# Side-chain swaps in a minibinder against ribonuclease VapC

The binder covered a surface of the bacterial ribonuclease VapC formed mainly by helices and their adjoining loops, where hydrophobic side chains lay among glutamines and charged groups. All structures and binding outcomes described here came from computational prediction, and none was measured.

Target sequence: MKYMLDTNILIYLLKHRPPSVAQRINALPIEDQLCMSFITYAELLKGAERSTRKNAVQQQLNQLTQQVPVLYPIDARICQHYAEQFTRLKLAGTPIGANDLWIACHALAENATLVTHNIREFERVQELSVITWVE

Starting binder sequence: MTDAEELNMTRIVFIKRYSRHLRKLIESGDFSDENVELMIKLIIKITKLTIEVLESIKRELEQ

Folding the sequences together gives this model.
Amino acid sequence: MKYMLDTNILIYLLKHRPPSVAQRINALPIEDQLCMSFITYAELLKGAERSTRKNAVQQQLNQLTQQVPVLYPIDARICQHYAEQFTRLKLAGTPIGANDLWIACHALAENATLVTHNIREFERVQELSVITWVE
Amino acid sequence: MTDAEELNMTRIVFIKRYSRHLRKLIESGDFSDENVELMIKLIIKITKLTIEVLESIKRELEQ
Repeated sequence: MKYMLDTNILIYLLKHRPPSVAQRINALPIEDQLCMSFITYAELLKGAERSTRKNAVQQQLNQLTQQVPVLYPIDARICQHYAEQFTRLKLAGTPIGANDLWIACHALAENATLVTHNIREFERVQELSVITWVE
Repeated sequence: MTDAEELNMTRIVFIKRYSRHLRKLIESGDFSDENVELMIKLIIKITKLTIEVLESIKRELEQ
């Protein structure tokens, strides 16, 4: 199974609070894969730019991406998902945040399960498999 | 926790994951070329992370 970790889940891992994220990673079957969207990586880099500890945060991110690969789109499937989901959510009057929608559509394009603490926002995205590792 | 401690704790998370996989492969008793290749990959990952942890500790002791 492929798990796409969102920005907050990765921050929880790096801060080791709550410990449940690390525990789930340690318990995953050998065949399961971890990844993050390039949008999530951009959000993490933005956080590093704003940090008074920029070099330390960059070091953490460099190590993290060695173990949790950053995925970049290789075709238009993410764009197709975005157009469909954005239109549906707008017509339903239930929009979600722009970066969150791109991350959700990237997970759809990768056939990945999205791991997030914000289940209620991502549940609005049709056909997306969503779980949390925070309990 | 210090920055160095946080970074090392993250390294240890993945050392634990890769070590569990290696142990399961060894315990399976299946030493096919495919499984041996995977064992080597896991050992390399564990070794690199362990060296990084040790180098981090060495730098902290030198300060």

The 63-residue binder met the target chiefly through its first helix. Each design was made from the best design so far and compared with it.

## 1. R17→E

After R17→E, the binder was predicted to hold the target more loosely than the starting design did. This first-helix arginine had hydrogen-bonded to the backbone of target I25, L28, P29 and D32, whereas glutamate merely rested against I25. Its negative charge probably suited the backbone carbonyls and acidic D32 poorly. The swap was discarded.

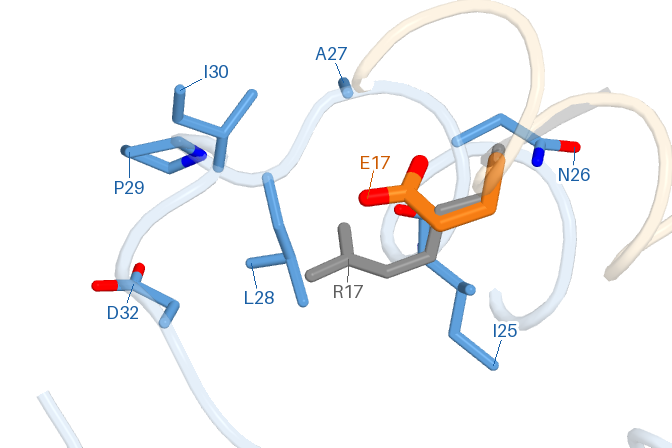
R17→E beside target I25 to I30 and D32, with the old side chain gray, the new one orange and target residues blue. Throughout, dashed lines are the polar contacts of just the one model drawn; the text follows the consensus of the predictions, so the two can differ.

## 2. L38→M

The L38→M swap was neutral for predicted affinity. Neither side chain made steady contact with the target from this second-helix position, and the starting design remained in place.

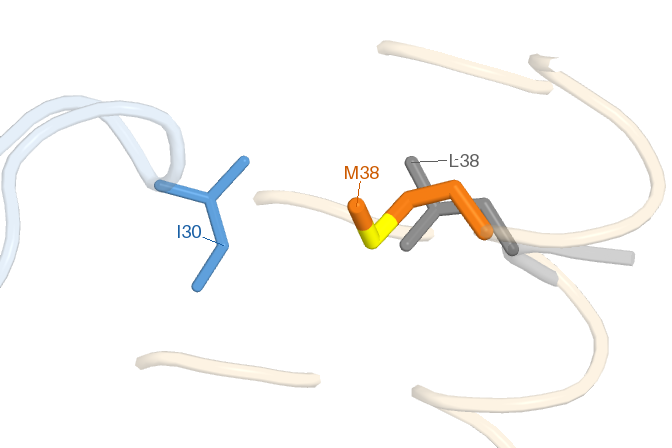
L38→M with target I30.

## 3. H21→N

The next swap was H21→N, which helped predicted binding. Histidine, in the first helix, had simply leaned on target I30. Asparagine kept that contact, touched P29 and hydrogen-bonded to the backbone of L28 and I30, suggesting that a compact amide fitted this target loop better.

Binder L38 and L42 also settled against target I30, while binder R17 exchanged its hydrogen bond to target I25 for contact with N26. This became the best design so far.

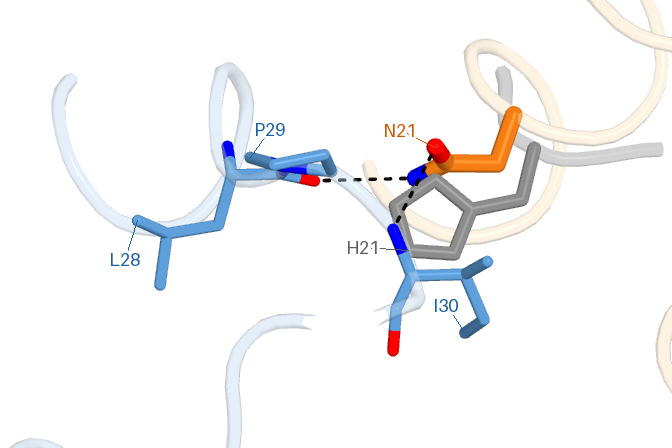
H21→N with target L28, P29 and I30.

## 4. L7→Y, L38→I and L49→M

What L7→Y, L38→I and L49→M did together to modelled binding was reduce it. In the first helix, L7 had lain along target Q59, Q60 and Q63, but tyrosine met only Q60. In the second, I38 lost target I30, while M49 made firmer contact with target Q67. Either loss of packing could have contributed, and none of the swaps was kept.

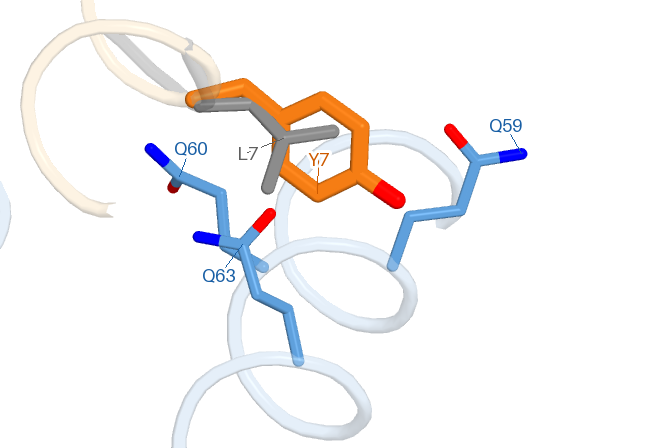
L7→Y with target Q59, Q60 and Q63.

## 5. M9→K

The computed outcome of M9→K was a complex of essentially unchanged stability. Lysine lay against target H16 as methionine had, presumably using the hydrocarbon part of its side chain. This first-helix swap was not adopted here.

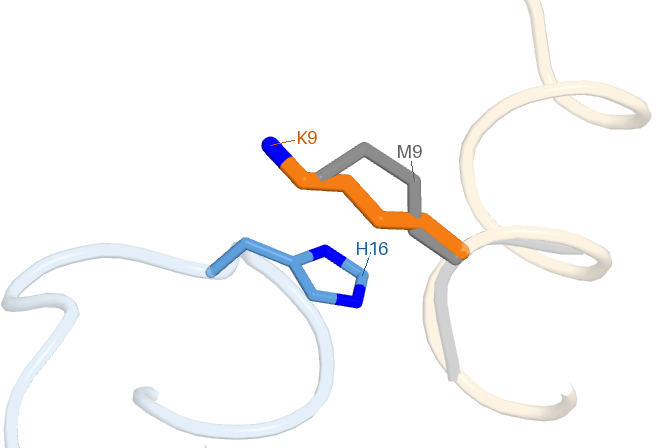
M9→K with target H16.

## 6. E6→L, R17→K and L38→M

With E6→L, R17→K and L38→M, the binder was expected to hold on about as tightly as the best design so far. L6, early in the first helix, gave up hydrogen bonds to target H16 and Q60. K17 still touched target I25 and L28 but lacked arginine's backbone bonds, and M38 stayed against target I30. A new bond from binder R20 to the backbone of target A27 may have offset the losses. The swaps were set aside.

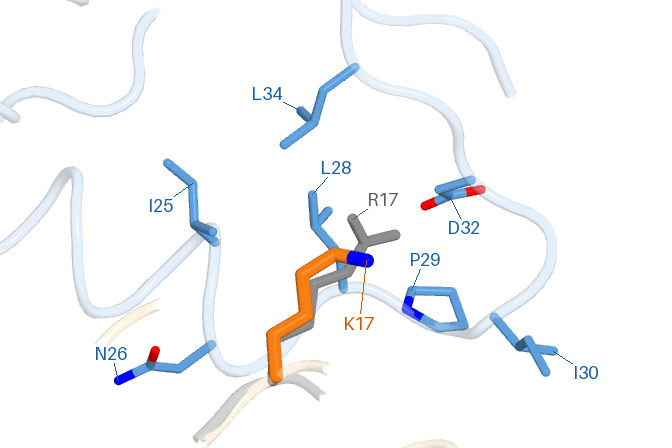
R17→K with target residues including I25, L28, P29 and D32.

## 7. E6→I, V13→I and N21→D

The swaps E6→I, V13→I and N21→D greatly reduced predicted affinity. Midway along the first helix, V13 had nestled among target L13, A22 and I25, but the larger isoleucine met only A22. D21 lost the bonds to the backbone of target L28 and I30, plausibly because aspartate's side chain cannot donate a hydrogen bond. I6 lost the bond to target Q60. The effects could not be separated, and all three swaps were dropped.

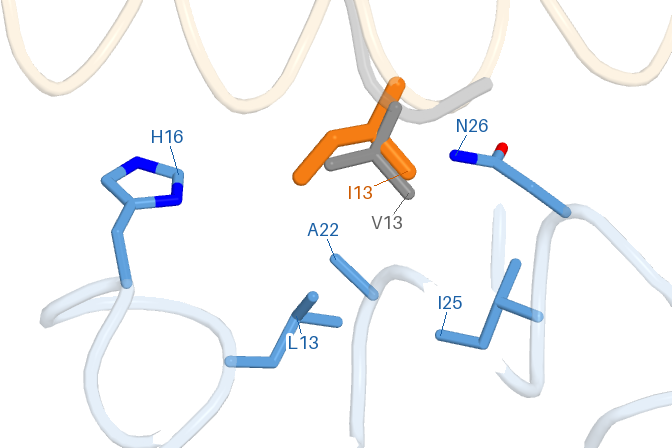
V13→I with target L13, H16, A22, I25 and N26.

## 8. L7→M, M9→K and K24→E

Next came L7→M, M9→K and K24→E, which together helped predicted binding. M7 preserved leucine's contacts with target Q59, Q60 and Q63, K9 stayed on target H16, and E24, late in the first helix, had no steady target partner. Some contacts disappeared, including the bond from binder N21 to target I30, so the contacts did not explain the gain.

M9→K alone had been neutral, which pointed to the other swaps or to the combination. All three were carried forward in the new best design so far.

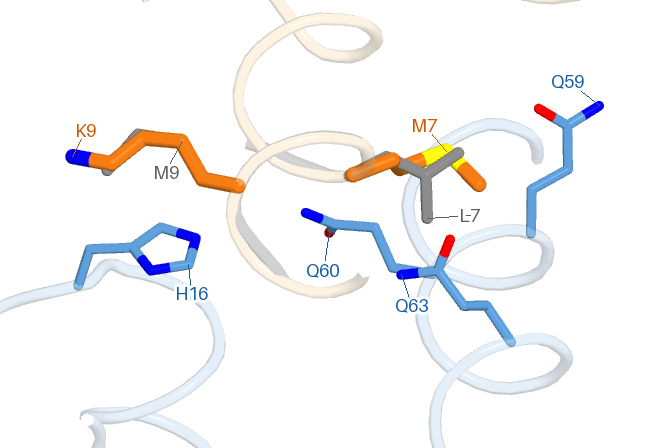
L7→M and M9→K with target H16, Q59, Q60 and Q63.

## 9. E52→Q

E52→Q did essentially nothing to modelled binding. Both side chains only grazed target Q63 and Q66 from the second helix, so the charge apparently mattered little. E52 was retained.

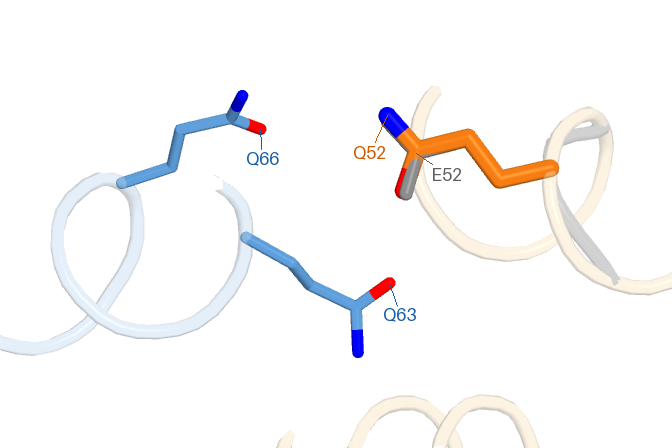
E52→Q with target Q63 and Q66.

## 10. E37→K

The result of E37→K was a complex of about the same predicted stability. This charge reversal fell at a second-helix position with no lasting target contact, and it was not kept.

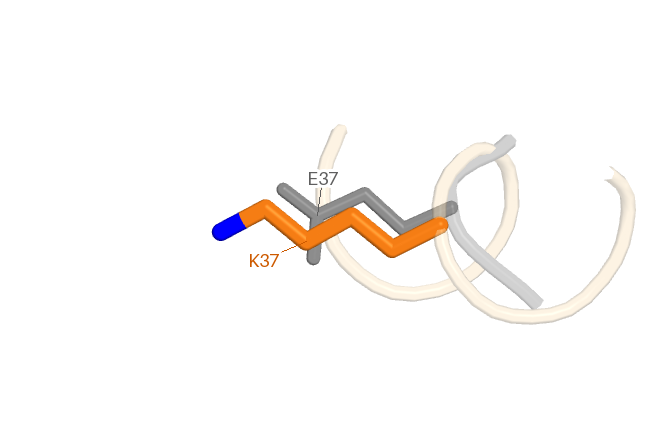
E37→K, with no target residue near enough to be drawn.

## 11. E6→G

After E6→G, the binder's computed hold on the target was about as tight as before. Glycine lost the salt bridge to target K15 and the hydrogen bond to Q60, although a backbone-mediated bond to H16 survived. The glutamate's interactions therefore seemed to add little overall. E6 nevertheless stayed.

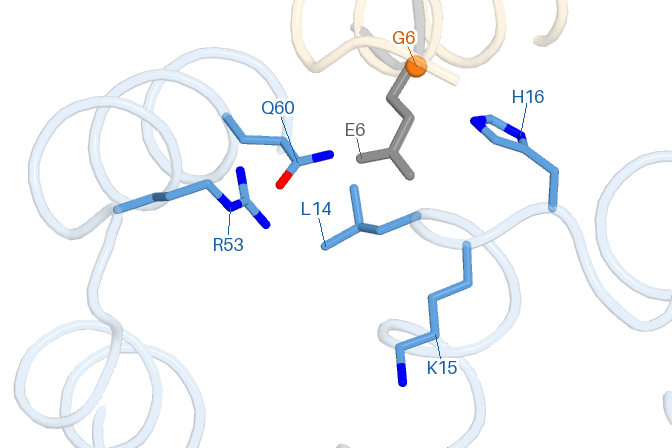
E6→G with target L14, K15, H16, R53 and Q60.

## 12. F14→W, Y18→Q and R20→M

The first-helix swaps F14→W, Y18→Q and R20→M sharply lowered predicted affinity. W14 kept phenylalanine's contacts with target L13, I25, L34 and Q67 and added V68, and Q18 still hydrogen-bonded to target Q67. M20 lost arginine's bonds to the backbone of target N26, A27 and L28.

Binder V13 also came away from target L13 and I25, hinting that the larger ring disturbed neighbouring packing, although this design isolated no single cause. It was discarded.

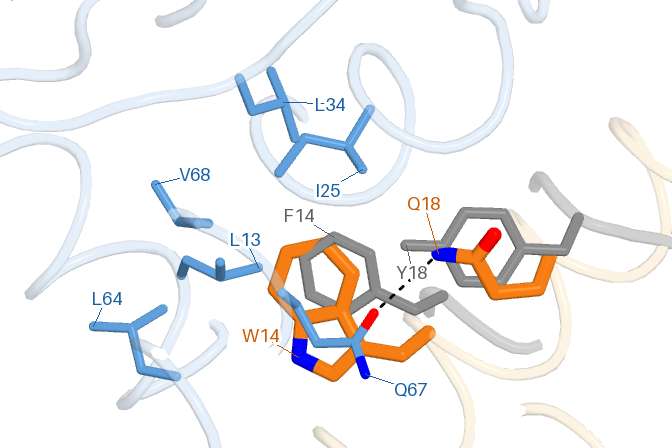
F14→W and Y18→Q with target L13, I25, L34, L64, Q67 and V68.

## 13. V36→I

The following design carried V36→I, which left predicted binding much as it was. Neither residue engaged the target steadily from the second helix, and valine was retained.

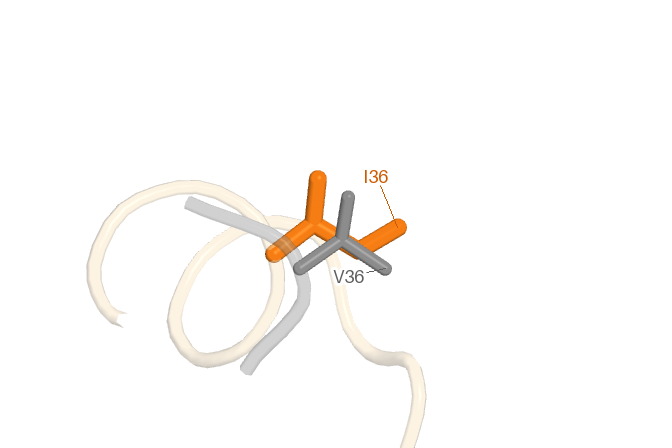
V36→I, with no target residue close enough to appear.

## 14. V13→L, R17→K and L25→I

The effect of V13→L, R17→K and L25→I on modelled binding was to reduce it. Leucine at binder position 13 lost target I25, and K17 lost the bonds to the backbone of target P29 and D32. Late in the first helix, binder I25 closed on target I30, while binder L42 left it. R17→K had been tolerated in design 6, so poor fit at position 13 was a plausible but unproven cause. None of the swaps was kept.

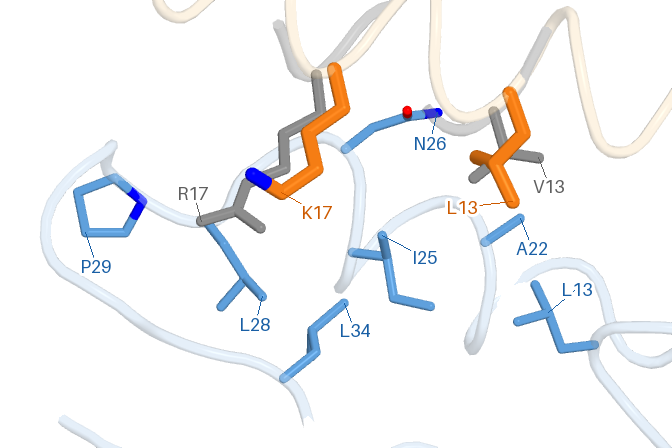
R17→K and V13→L with target residues including L13, A22, I25 and P29.

## 15. L49→F

The predicted outcome of L49→F was a less stable complex. Phenylalanine touched target Q67 as leucine had, binder Y18 gained packing against the same glutamine, and the salt bridge of binder E6 moved from target K15 to R53. These shifts offered no clear explanation, and L49 was retained.

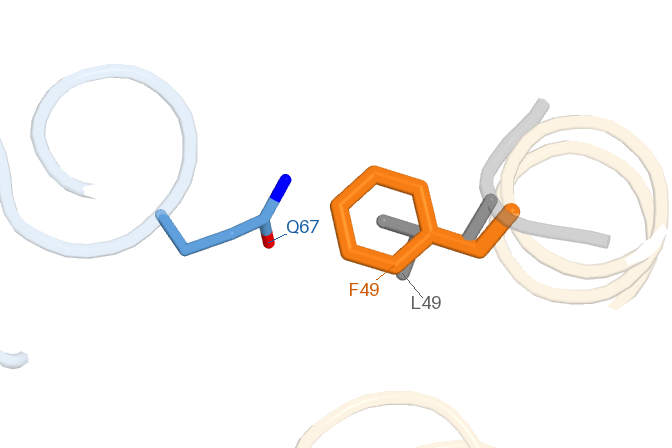
L49→F with target Q67.

## 16. D3→E, K41→E and V53→I

After D3→E, K41→E and V53→I, the binder was predicted to hold the target about as tightly as the best design so far. At the start of the first helix, E3 preserved the salt bridge to target R53 but lost contact with A56, suggesting that either acid could serve. Second-helix positions 41 and 53 had no steady target contact before or after. The swaps were not adopted.

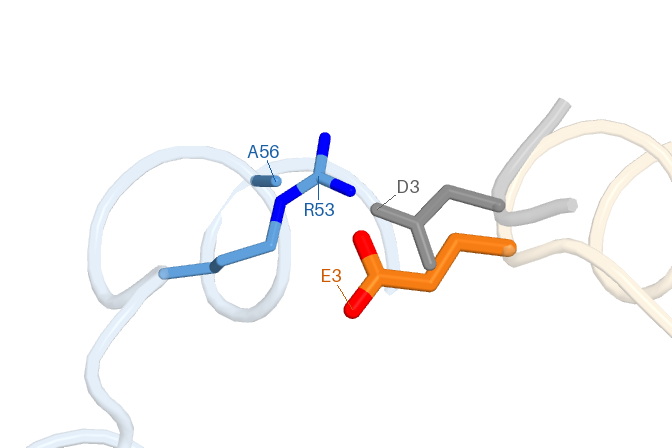
D3→E with target R53 and A56.

## 17. R20→I

The R20→I swap was neutral for computed affinity. Isoleucine only brushed target N26, giving up arginine's bonds to the backbone of N26, A27 and L28. Those bonds appeared dispensable, perhaps because water could replace them, which made positions 14 and 18 likelier sources of the loss in design 12. R20 remained.

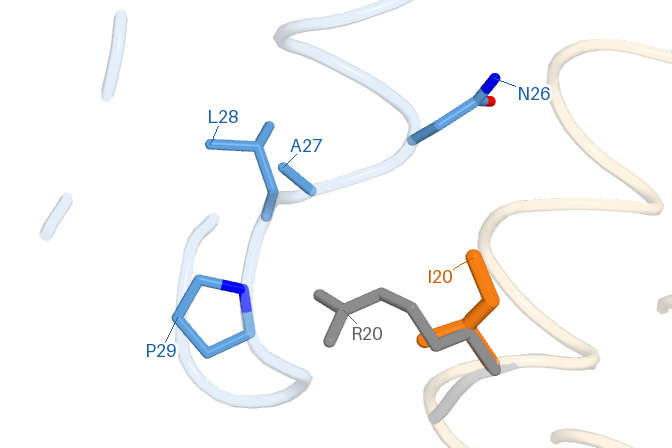
R20→I with target N26, A27, L28 and P29.

## The final design and the target's preferences

Design 8 was the best overall, carrying L7→M, M9→K, H21→N and K24→E. Its predicted binding was far better than that of the starting design, and its interface was modelled with confidence.

Final binder sequence: MTDAEEMNKTRIVFIKRYSRNLRELIESGDFSDENVELMIKLIIKITKLTIEVLESIKRELEQ

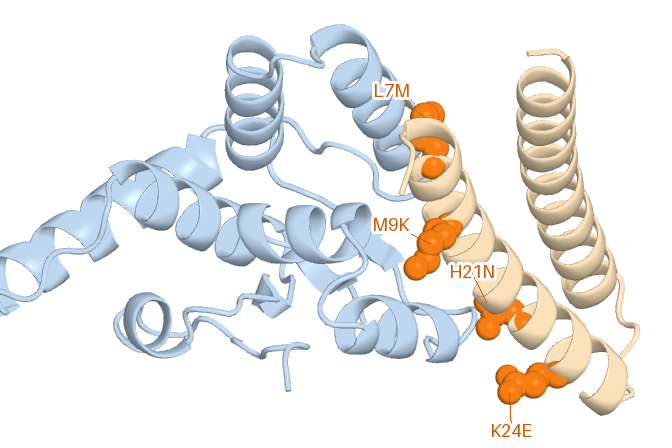
The final complex, with the target pale blue, the binder pale orange and side chains that differ from the start as orange spheres.

The predictions favored a first helix that set V13 and F14 into the hydrophobic patch around target L13 and I25. Beside the target loop from L28 to D32, they favored a small amide at binder position 21, the only improvement traced to a single swap, and a positive side chain at 17. Flexible, nonpolar residues completed the interface, with M7 along target Q59, Q60 and Q63, L38 and L42 on target I30, and L49 on target Q67. Binder positions 6, 9 and 20 tolerated the single swaps tried, despite touching the target.

The predictions argued against glutamate at binder position 17 and phenylalanine at 49. With less certainty, because these swaps came in groups, they also favored avoiding larger side chains at 13 and 14, tyrosine at 7, glutamine at 18 and aspartate at 21.